# A minibinder against the UPF0102 protein SAMN06265361_102114

The surface this binder covers is a patchwork of helix, strand and loop on the UPF0102 protein SAMN06265361_102114, from Thermoactinomycetaceae. It takes in the end of a helix, the loop and strand that follow, a nearby acidic turn and the C-terminal tail.

Target sequence: MNRDRRQTVGRIGEEAAARLLMKKGYRILDRNWRSKLGEIDIVASQGELLVIVEVRTTTGNHFGAGMESVDYRKQQKVRRLATQYAQMHHRLGCPQRIDVMSVLLSRDLTPVRIDHIEGAF

Starting binder, 74 residues: MLTTRQRIALIDARGLKRLLKEGLKKGFSAVPKDEVVVSAANVLYNLGASKAERKARRRKVYALFGEKDPYDDQ

The two are predicted to dock like this:
Amino acid sequence: MNRDRRQTVGRIGEEAAARLLMKKGYRILDRNWRSKLGEIDIVASQGELLVIVEVRTTTGNHFGAGMESVDYRKQQKVRRLATQYAQMHHRLGCPQRIDVMSVLLSRDLTPVRIDHIEGAF
Amino acid sequence: MLTTRQRIALIDARGLKRLLKEGLKKGFSAVPKDEVVVSAANVLYNLGASKAERKARRRKVYALFGEKDPYDDQ
């Protein structure tokens, strides 16, 4: 598996996640937001709620193990990124939620399943 | 057993406890007040607190640090 395919798979998964969020009535505020601490895949809002979304994309015939296993160190990094985002955008007064969205792509890179875990960590 | 919002509130409460414990170990000035504010607001939000109740709590948290709430207009 080469770098271009991995980037393409990730991009397709993130797009599918963003489209599902919009279908659910979320507003997309940012995509691939970066700081010195790292990257947030999607930042969205639902009313006053700021939603930080970690997107995990897999291909193939088995879905699931990644849905619930964000290691503790990654969890802490995402929490710090969420606070940093809220600080920079004057939203620390707003509640936040961190979600995981797991996207399964078929072999032709078509989204076939998306699981959305609200408040994953 | 727990509702989704109760589960999320518990996660944020555990995070808040950790932040306070680590900060106080190094002295009160080392407590990361903005992360404390976020965690406290999240707990209250998921327990159904009103915006006014969350704002009142935020003021109390900043007051512990000797500060006015910089987001009082929110």

At the start, binder helix 1 lies against the target's tail, Glu118 to Phe121. Helix 2 crosses from target Thr83 and Gln87 to Pro95 and Gln96. Helix 3 reaches target Glu48 and Gly93, and the binder's closing loop meets the target loop around Leu92. All structures and effects on binding here are computed, not measured, and may be mistaken. Each variant is made from the current lead, initially the starting design.

## The Gln96 strand and the loops beside it

N42V changes a helix 2 asparagine that rests against target Gln96 and hydrogen bonds to its backbone. The variant is a far poorer predicted binder, and no reliable placement on the target emerges. Valine has no polar side-chain atoms, so the loss of the backbone bond is a likely cause.

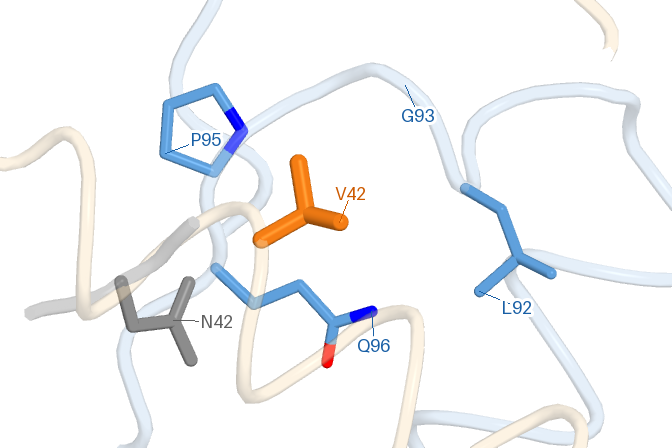
N42V laid onto the lead's pose, with the old side chain gray, the new one orange and target Leu92, Gly93, Pro95 and Gln96 blue. Dashes in these pictures mark polar contacts in a single prediction; the description keeps to bonds found in a majority of the models.

R58A and Y62F come together on helix 3. Binder Arg58 lies on target Gly93 and bonds to its backbone, while Tyr62 only grazes target Leu92. The pair ranks worse. Ala58 makes no lasting contact, and although Phe62 settles on Leu92, binder Tyr71 leaves it. Binder Gln74 loses its bond to target His90, and binder Arg18 gains one to target Tyr72. A looser hold on the loop may be the cost, though the edits cannot be separated.

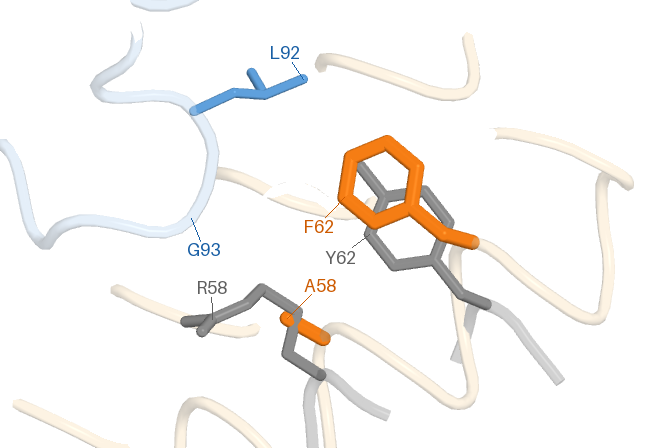
R58A and Y62F beside target Leu92 and Gly93.

R54K shortens the helix 3 arginine that forms a salt bridge with target Glu48. The calculation strongly disfavors it and finds no dependable complex. Lysine keeps the charge, which suggests that arginine's reach or its flat, hydrogen-bonding guanidinium group matters as well.

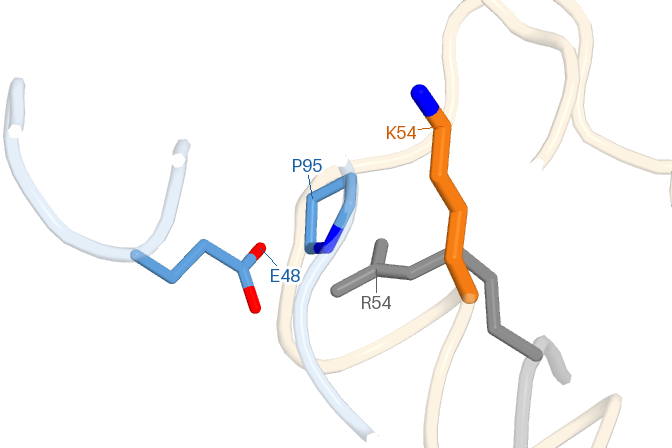
R54K laid onto the lead's pose, with target Glu48 and Pro95.

N42R puts a long, charged side chain in place of the asparagine bonded to the backbone of target Gln96. This ranks far worse, with the binding mode left uncertain. Arginine can donate hydrogen bonds, but it probably overshoots a partner that a short amide just reaches.

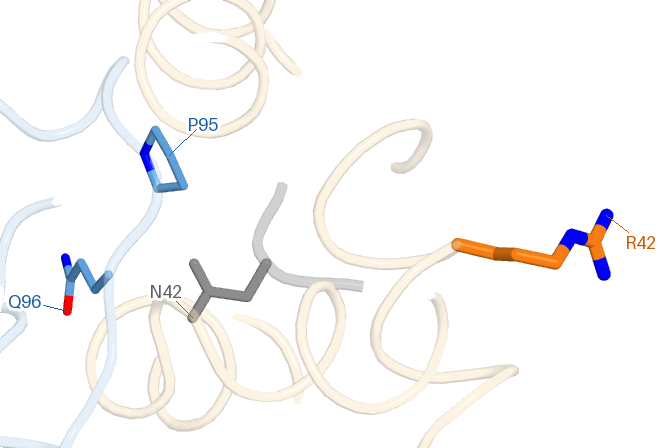
N42R laid onto the lead's pose, with target Pro95 and Gln96.

## Across the interface, from the tail to Glu48

T4H alters a helix 1 residue that skims target Glu118, and V38S alters a helix 2 valine seated against target Gln96. The modelled interaction gets much weaker. His4 bonds to the Glu118 backbone, but binder Arg7 loses its backbone bonds to Glu118 and Gly119. Ser38 only brushes target Thr83, Leu92 and Gln96, while binder Val37 picks up Leu92. Either the disturbed tail or the thinner packing under helix 2 could be responsible.

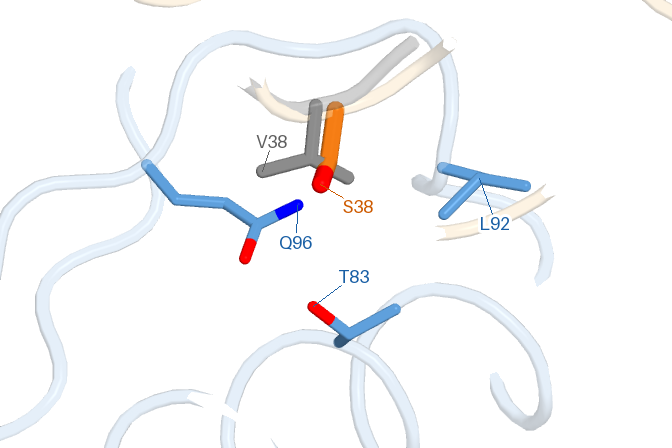
V38S with target Thr83, Leu92 and Gln96.

R54M exchanges the binder's salt-bridge partner for target Glu48 for a long, neutral side chain. The edit is computed to be unfavorable. Met54 lies on target Pro95, and binder Val37 and Val38 gain contact with Leu92, but binder Arg7, Arg58 and Gln74 lose backbone bonds to target Glu118, Gly93 and His90, respectively. Nonpolar packing may partly replace the salt bridge, which could explain why methionine costs less than lysine.

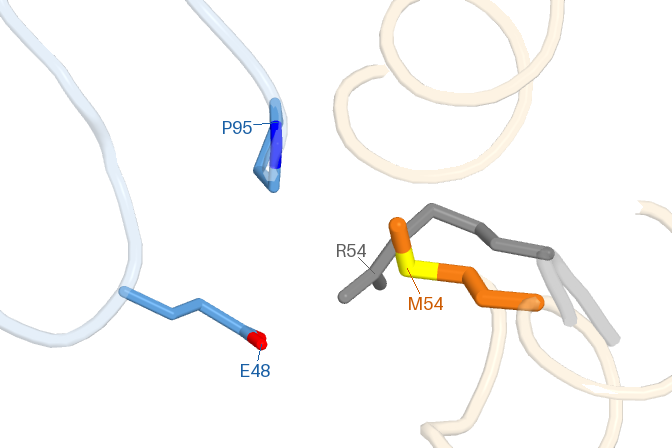
R54M with target Glu48 and Pro95.

I8Y and I11W enlarge two helix 1 isoleucines that touch target Gly119 and Phe121, respectively. The result is a much poorer predicted binder with no trustworthy docked structure. The rings may be too bulky for the helix to sit close to the tail, though either edit alone could be the cause.

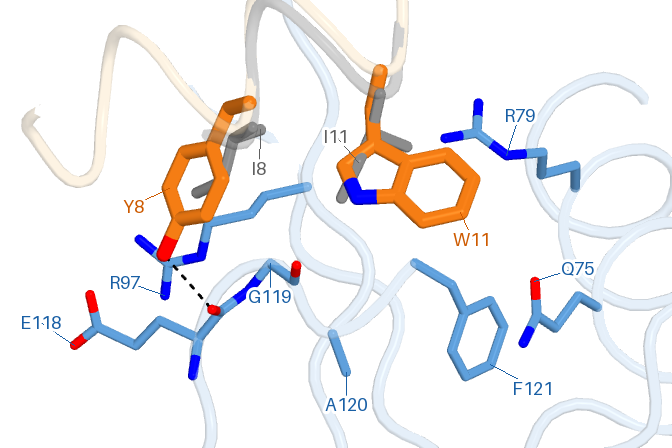
I8Y and I11W with target Arg79, Arg97 and Glu118 to Phe121.

N42H and R54W replace both the asparagine bonded to target Gln96 and the arginine paired with target Glu48. The variant ranks far worse and cannot be placed with confidence. Each position has already proved sensitive on its own, and these rings probably reproduce neither polar contact.

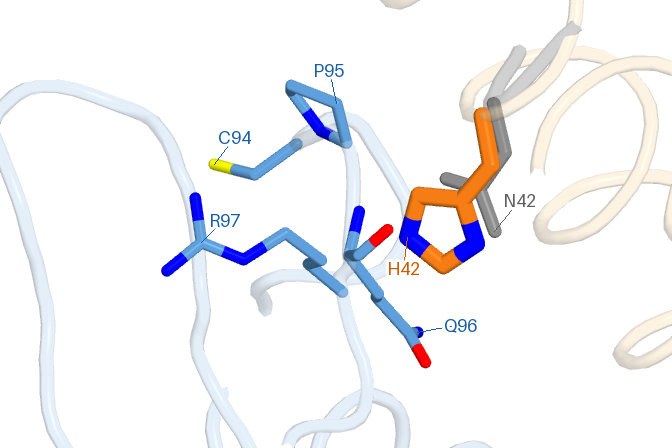
N42H laid onto the lead's pose, with target Cys94 to Arg97.

E35H changes a helix 2 glutamate lying against target Thr83, and K51H changes a helix 3 lysine at the fringe of target Glu48. Together they are strongly disfavored by the calculation, which settles on no clear arrangement. The modest original contacts do not explain so large an effect.

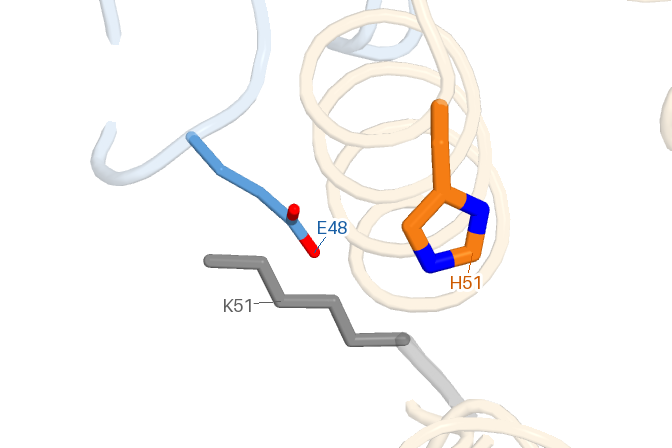
K51H laid onto the lead's pose, with target Glu48.

Y45N removes the helix 2 ring that covers target Leu49 and Pro95, while R58S removes the arginine bonded to target Gly93. The modelled interaction becomes far weaker, and the pose is unresolved. Both replacements are small and polar, so they plausibly leave a nonpolar patch bare and the loop backbone out of reach.

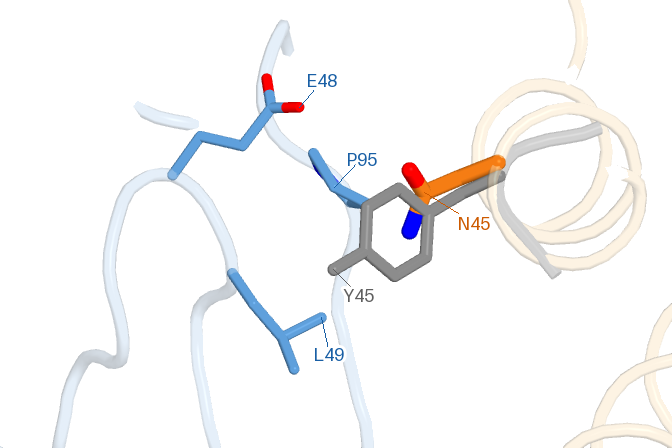
Y45N laid onto the lead's pose, with target Glu48, Leu49 and Pro95.

Y45M offers target Leu49 and Pro95 a flexible nonpolar chain in place of the ring, and comes with R54K at the Glu48 salt bridge. This variant ranks far worse, again without a credible pose. R54K has that effect alone, so little can be concluded about methionine at position 45.

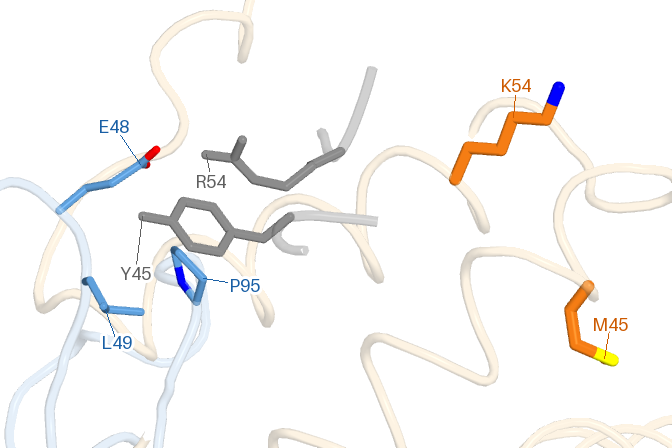
Y45M and R54K laid onto the lead's pose, with target Glu48, Leu49 and Pro95.

## The Gln87 helix and the C-terminal tail

D34R reverses the charge of a helix 2 aspartate that hydrogen bonds to target Gln87 and touches Leu92. It is computed to be highly unfavorable, and no well-defined complex results. The target helix carries Arg79 and Arg80, so another bulky positive group may be unwelcome nearby.

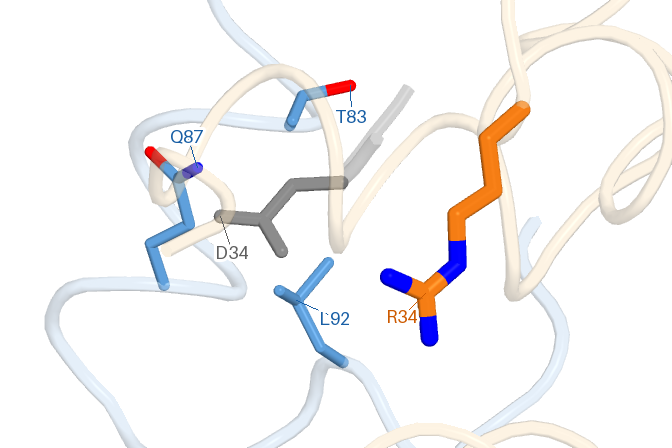
D34R laid onto the lead's pose, with target Thr83, Gln87 and Leu92.

D34N keeps the shape of that partner of Gln87 but removes its charge. It comes with P70E, at a binder loop position with no regular target contact. The pair makes a far poorer predicted binder whose placement is uncertain. The lost charge could matter, as could a loop loosened by the loss of proline.

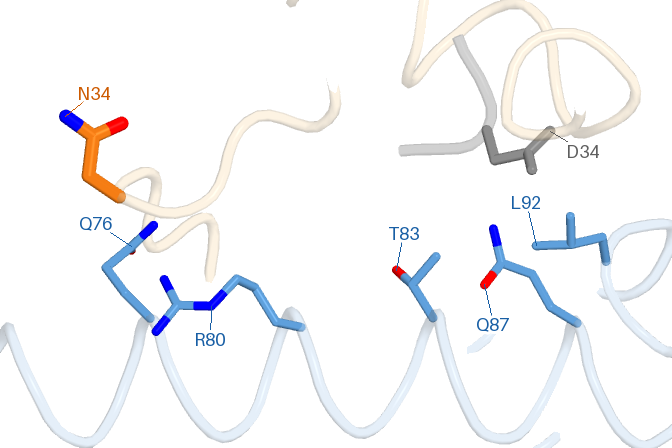
D34N laid onto the lead's pose, with target Gln76, Arg80, Thr83, Gln87 and Leu92.

I11R replaces the helix 1 isoleucine that leans on target Phe121. The modelled interaction gets stronger, and this variant becomes the current lead. Arg11 still lies against Phe121 and now also hydrogen bonds to the backbone of Gly119 and Phe121, while binder Val38 gains contact with target Leu92. Arginine's aliphatic stem seems to do the isoleucine's job, leaving its tip to engage exposed backbone oxygens of the tail.

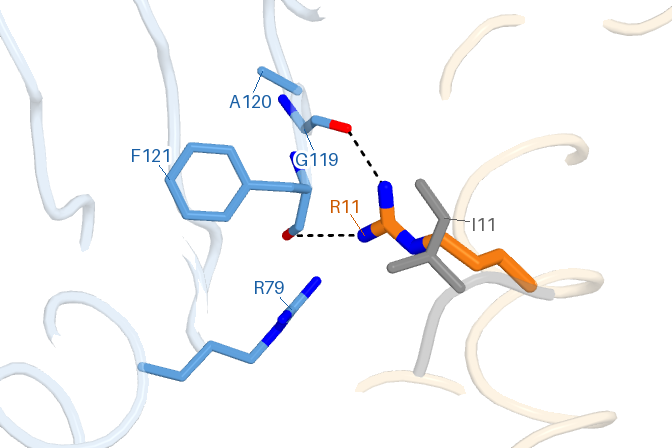
I11R with target Arg79, Gly119, Ala120 and Phe121.

With Arg11 in place, T4Q changes the threonine that skims target Glu118, and D34N changes the aspartate that bonds to Gln87 and here touches Thr83 and Leu92. The calculation strongly disfavors the pair and gives no reliable pose. Suspicion falls on D34N, shared with the earlier pair, but neither variant isolates it.

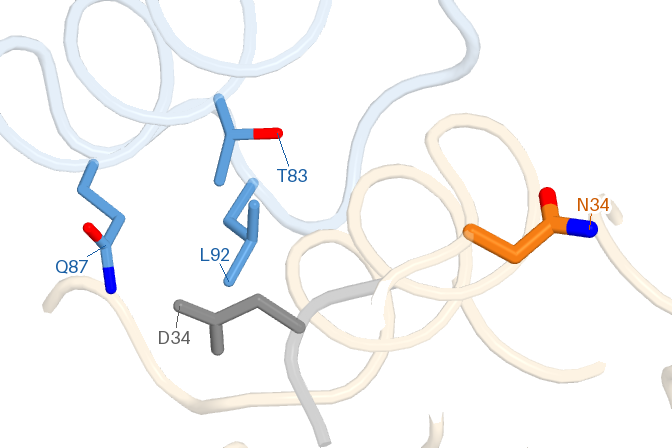
D34N laid onto the lead's pose, with target Thr83, Gln87 and Leu92.

## Around the Gly93 loop

A41G trims a helix 2 alanine in glancing contact with target Gly93, Cys94 and Pro95. R57M replaces a helix 3 arginine that has no persistent target contact. The variant ranks better, and both edits join I11R in the current lead. Neither new residue holds the target, but binder Arg58 now rests steadily against Gly93. The helices may settle a little differently over the loop, though the contacts give no clear explanation.

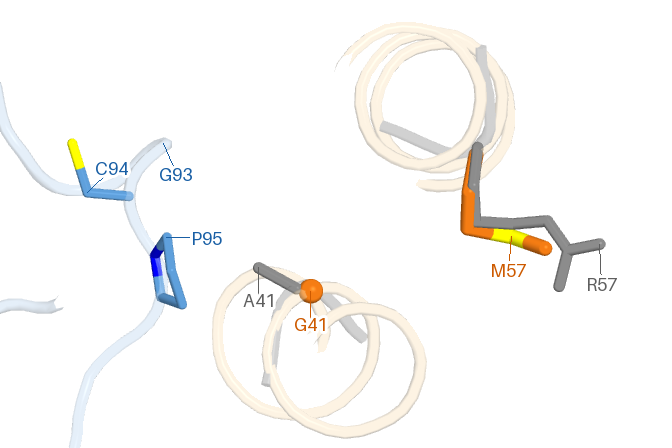
A41G and R57M with target Gly93, Cys94 and Pro95.

T4S makes a small change beside target Glu118, and R58V replaces the arginine that both touches target Gly93 and bonds to its backbone. The combination is computed to be unfavorable. Ser4 stays peripheral, and Val58 meets target Leu92. Binder Arg54 takes up a bond to Gly93, and binder Glu35 and Pro70 reach target Arg79 and Leu92. However, binder Arg7, Ile8 and Asp34 lose their respective links to target Gly119, Arg97 and Gln87. As with R58A, extra packing on Leu92 does not appear to make up for the arginine.

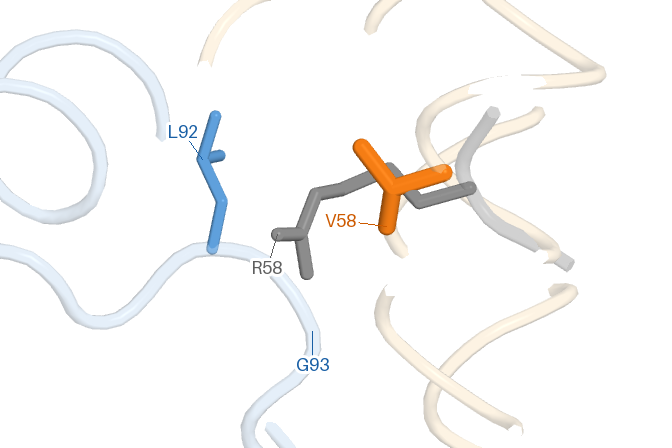
R58V with target Leu92 and Gly93, the old binder laid onto the new pose.

## From the Arg79 helix to the Arg97 strand

G15Q adds a side chain at a helix 1 position that has no stable contact with the target. The ranking is essentially unchanged, and the edit is not carried forward. Gln15 hydrogen bonds to target Arg79, but binder Arg11 now sits near that same positive charge, and binder Asp34 loses its bond to Gln87. The gain and the costs may cancel.

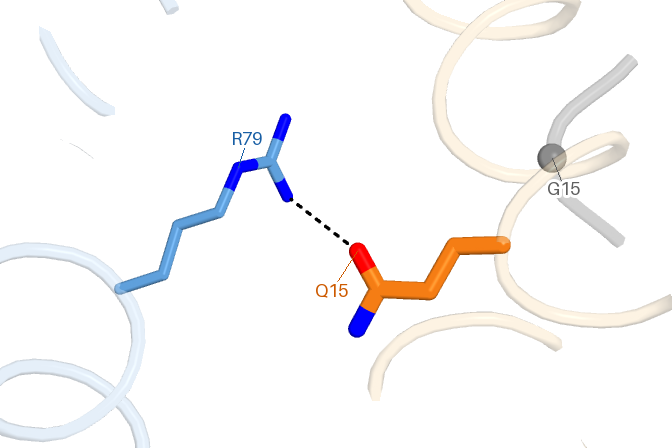
G15Q with target Arg79.

D34N and N46F are both on helix 2, where Asp34 touches target Thr83 and Leu92 and bonds to Gln87, and Asn46 makes no sustained contact. This variant is a better predicted binder and becomes the current lead. Asn34 keeps only the Leu92 contact, while Phe46 lies across target Gln96 and Arg97. Binder Val38 leaves Leu92, and binder Arg11 comes close to target Arg79. The ring plausibly gains by covering the aliphatic stems of those strand residues. Since the other D34N variants fare badly, N46F is a tempting explanation, but it is never tested alone and the background has changed too.

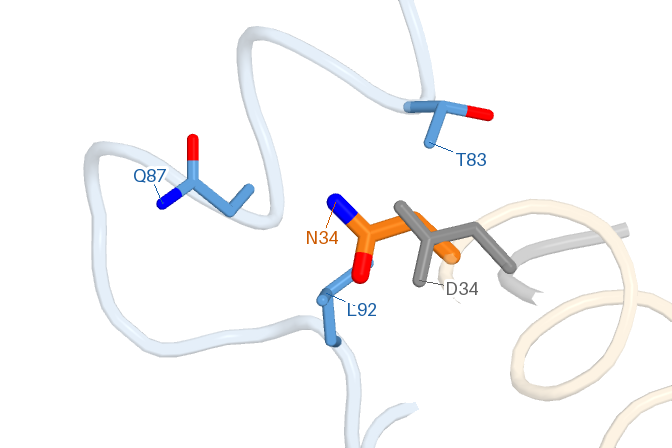
D34N with target Thr83, Gln87 and Leu92.

## The whole interface

The best design carries I11R, D34N, A41G, N46F and R57M. It ranks far better than the starting design, and its interface is predicted with confidence.

Final sequence: MLTTRQRIALRDARGLKRLLKEGLKKGFSAVPKNEVVVSAGNVLYFLGASKAERKAMRRKVYALFGEKDPYDDQ

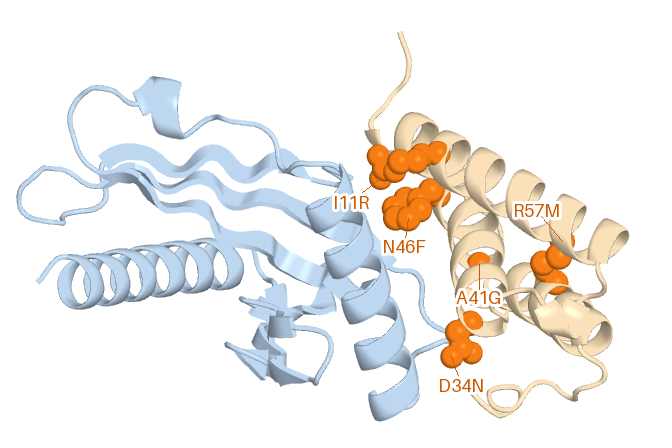
The final complex, with the target pale blue, the binder pale orange and side chains that differ from the start as orange spheres.

The predictions favor a binder that hydrogen bonds to this target's exposed backbone. Binder Arg7 and Arg11 hold the tail, the short amide of Asn42 meets target Gln96, and Arg58 and Gln74 reach the loop at target Gly93 and His90. Opposite target Glu48, binder position 54 prefers arginine to either lysine or methionine.

Nonpolar packing surrounds these bonds, with binder Ile8 on target Arg97 and Gly119, Val38 on Gln96, Tyr45 on Pro95, Phe46 on Gln96 and Arg97, and Tyr71 on the Leu92 loop. Binder Gly41 and Met57 are supported only as a pair, as are Asn34 and Phe46.

The predictions argue against replacing binder Asn42 or Arg54 and against arginine at position 34. On the less direct evidence of paired edits, they also disfavor shortening Arg58, small polar residues at 38 or 45, and large rings at both 8 and 11. A new contact is most promising when, like those of Arg11, it leaves the existing backbone bonds intact.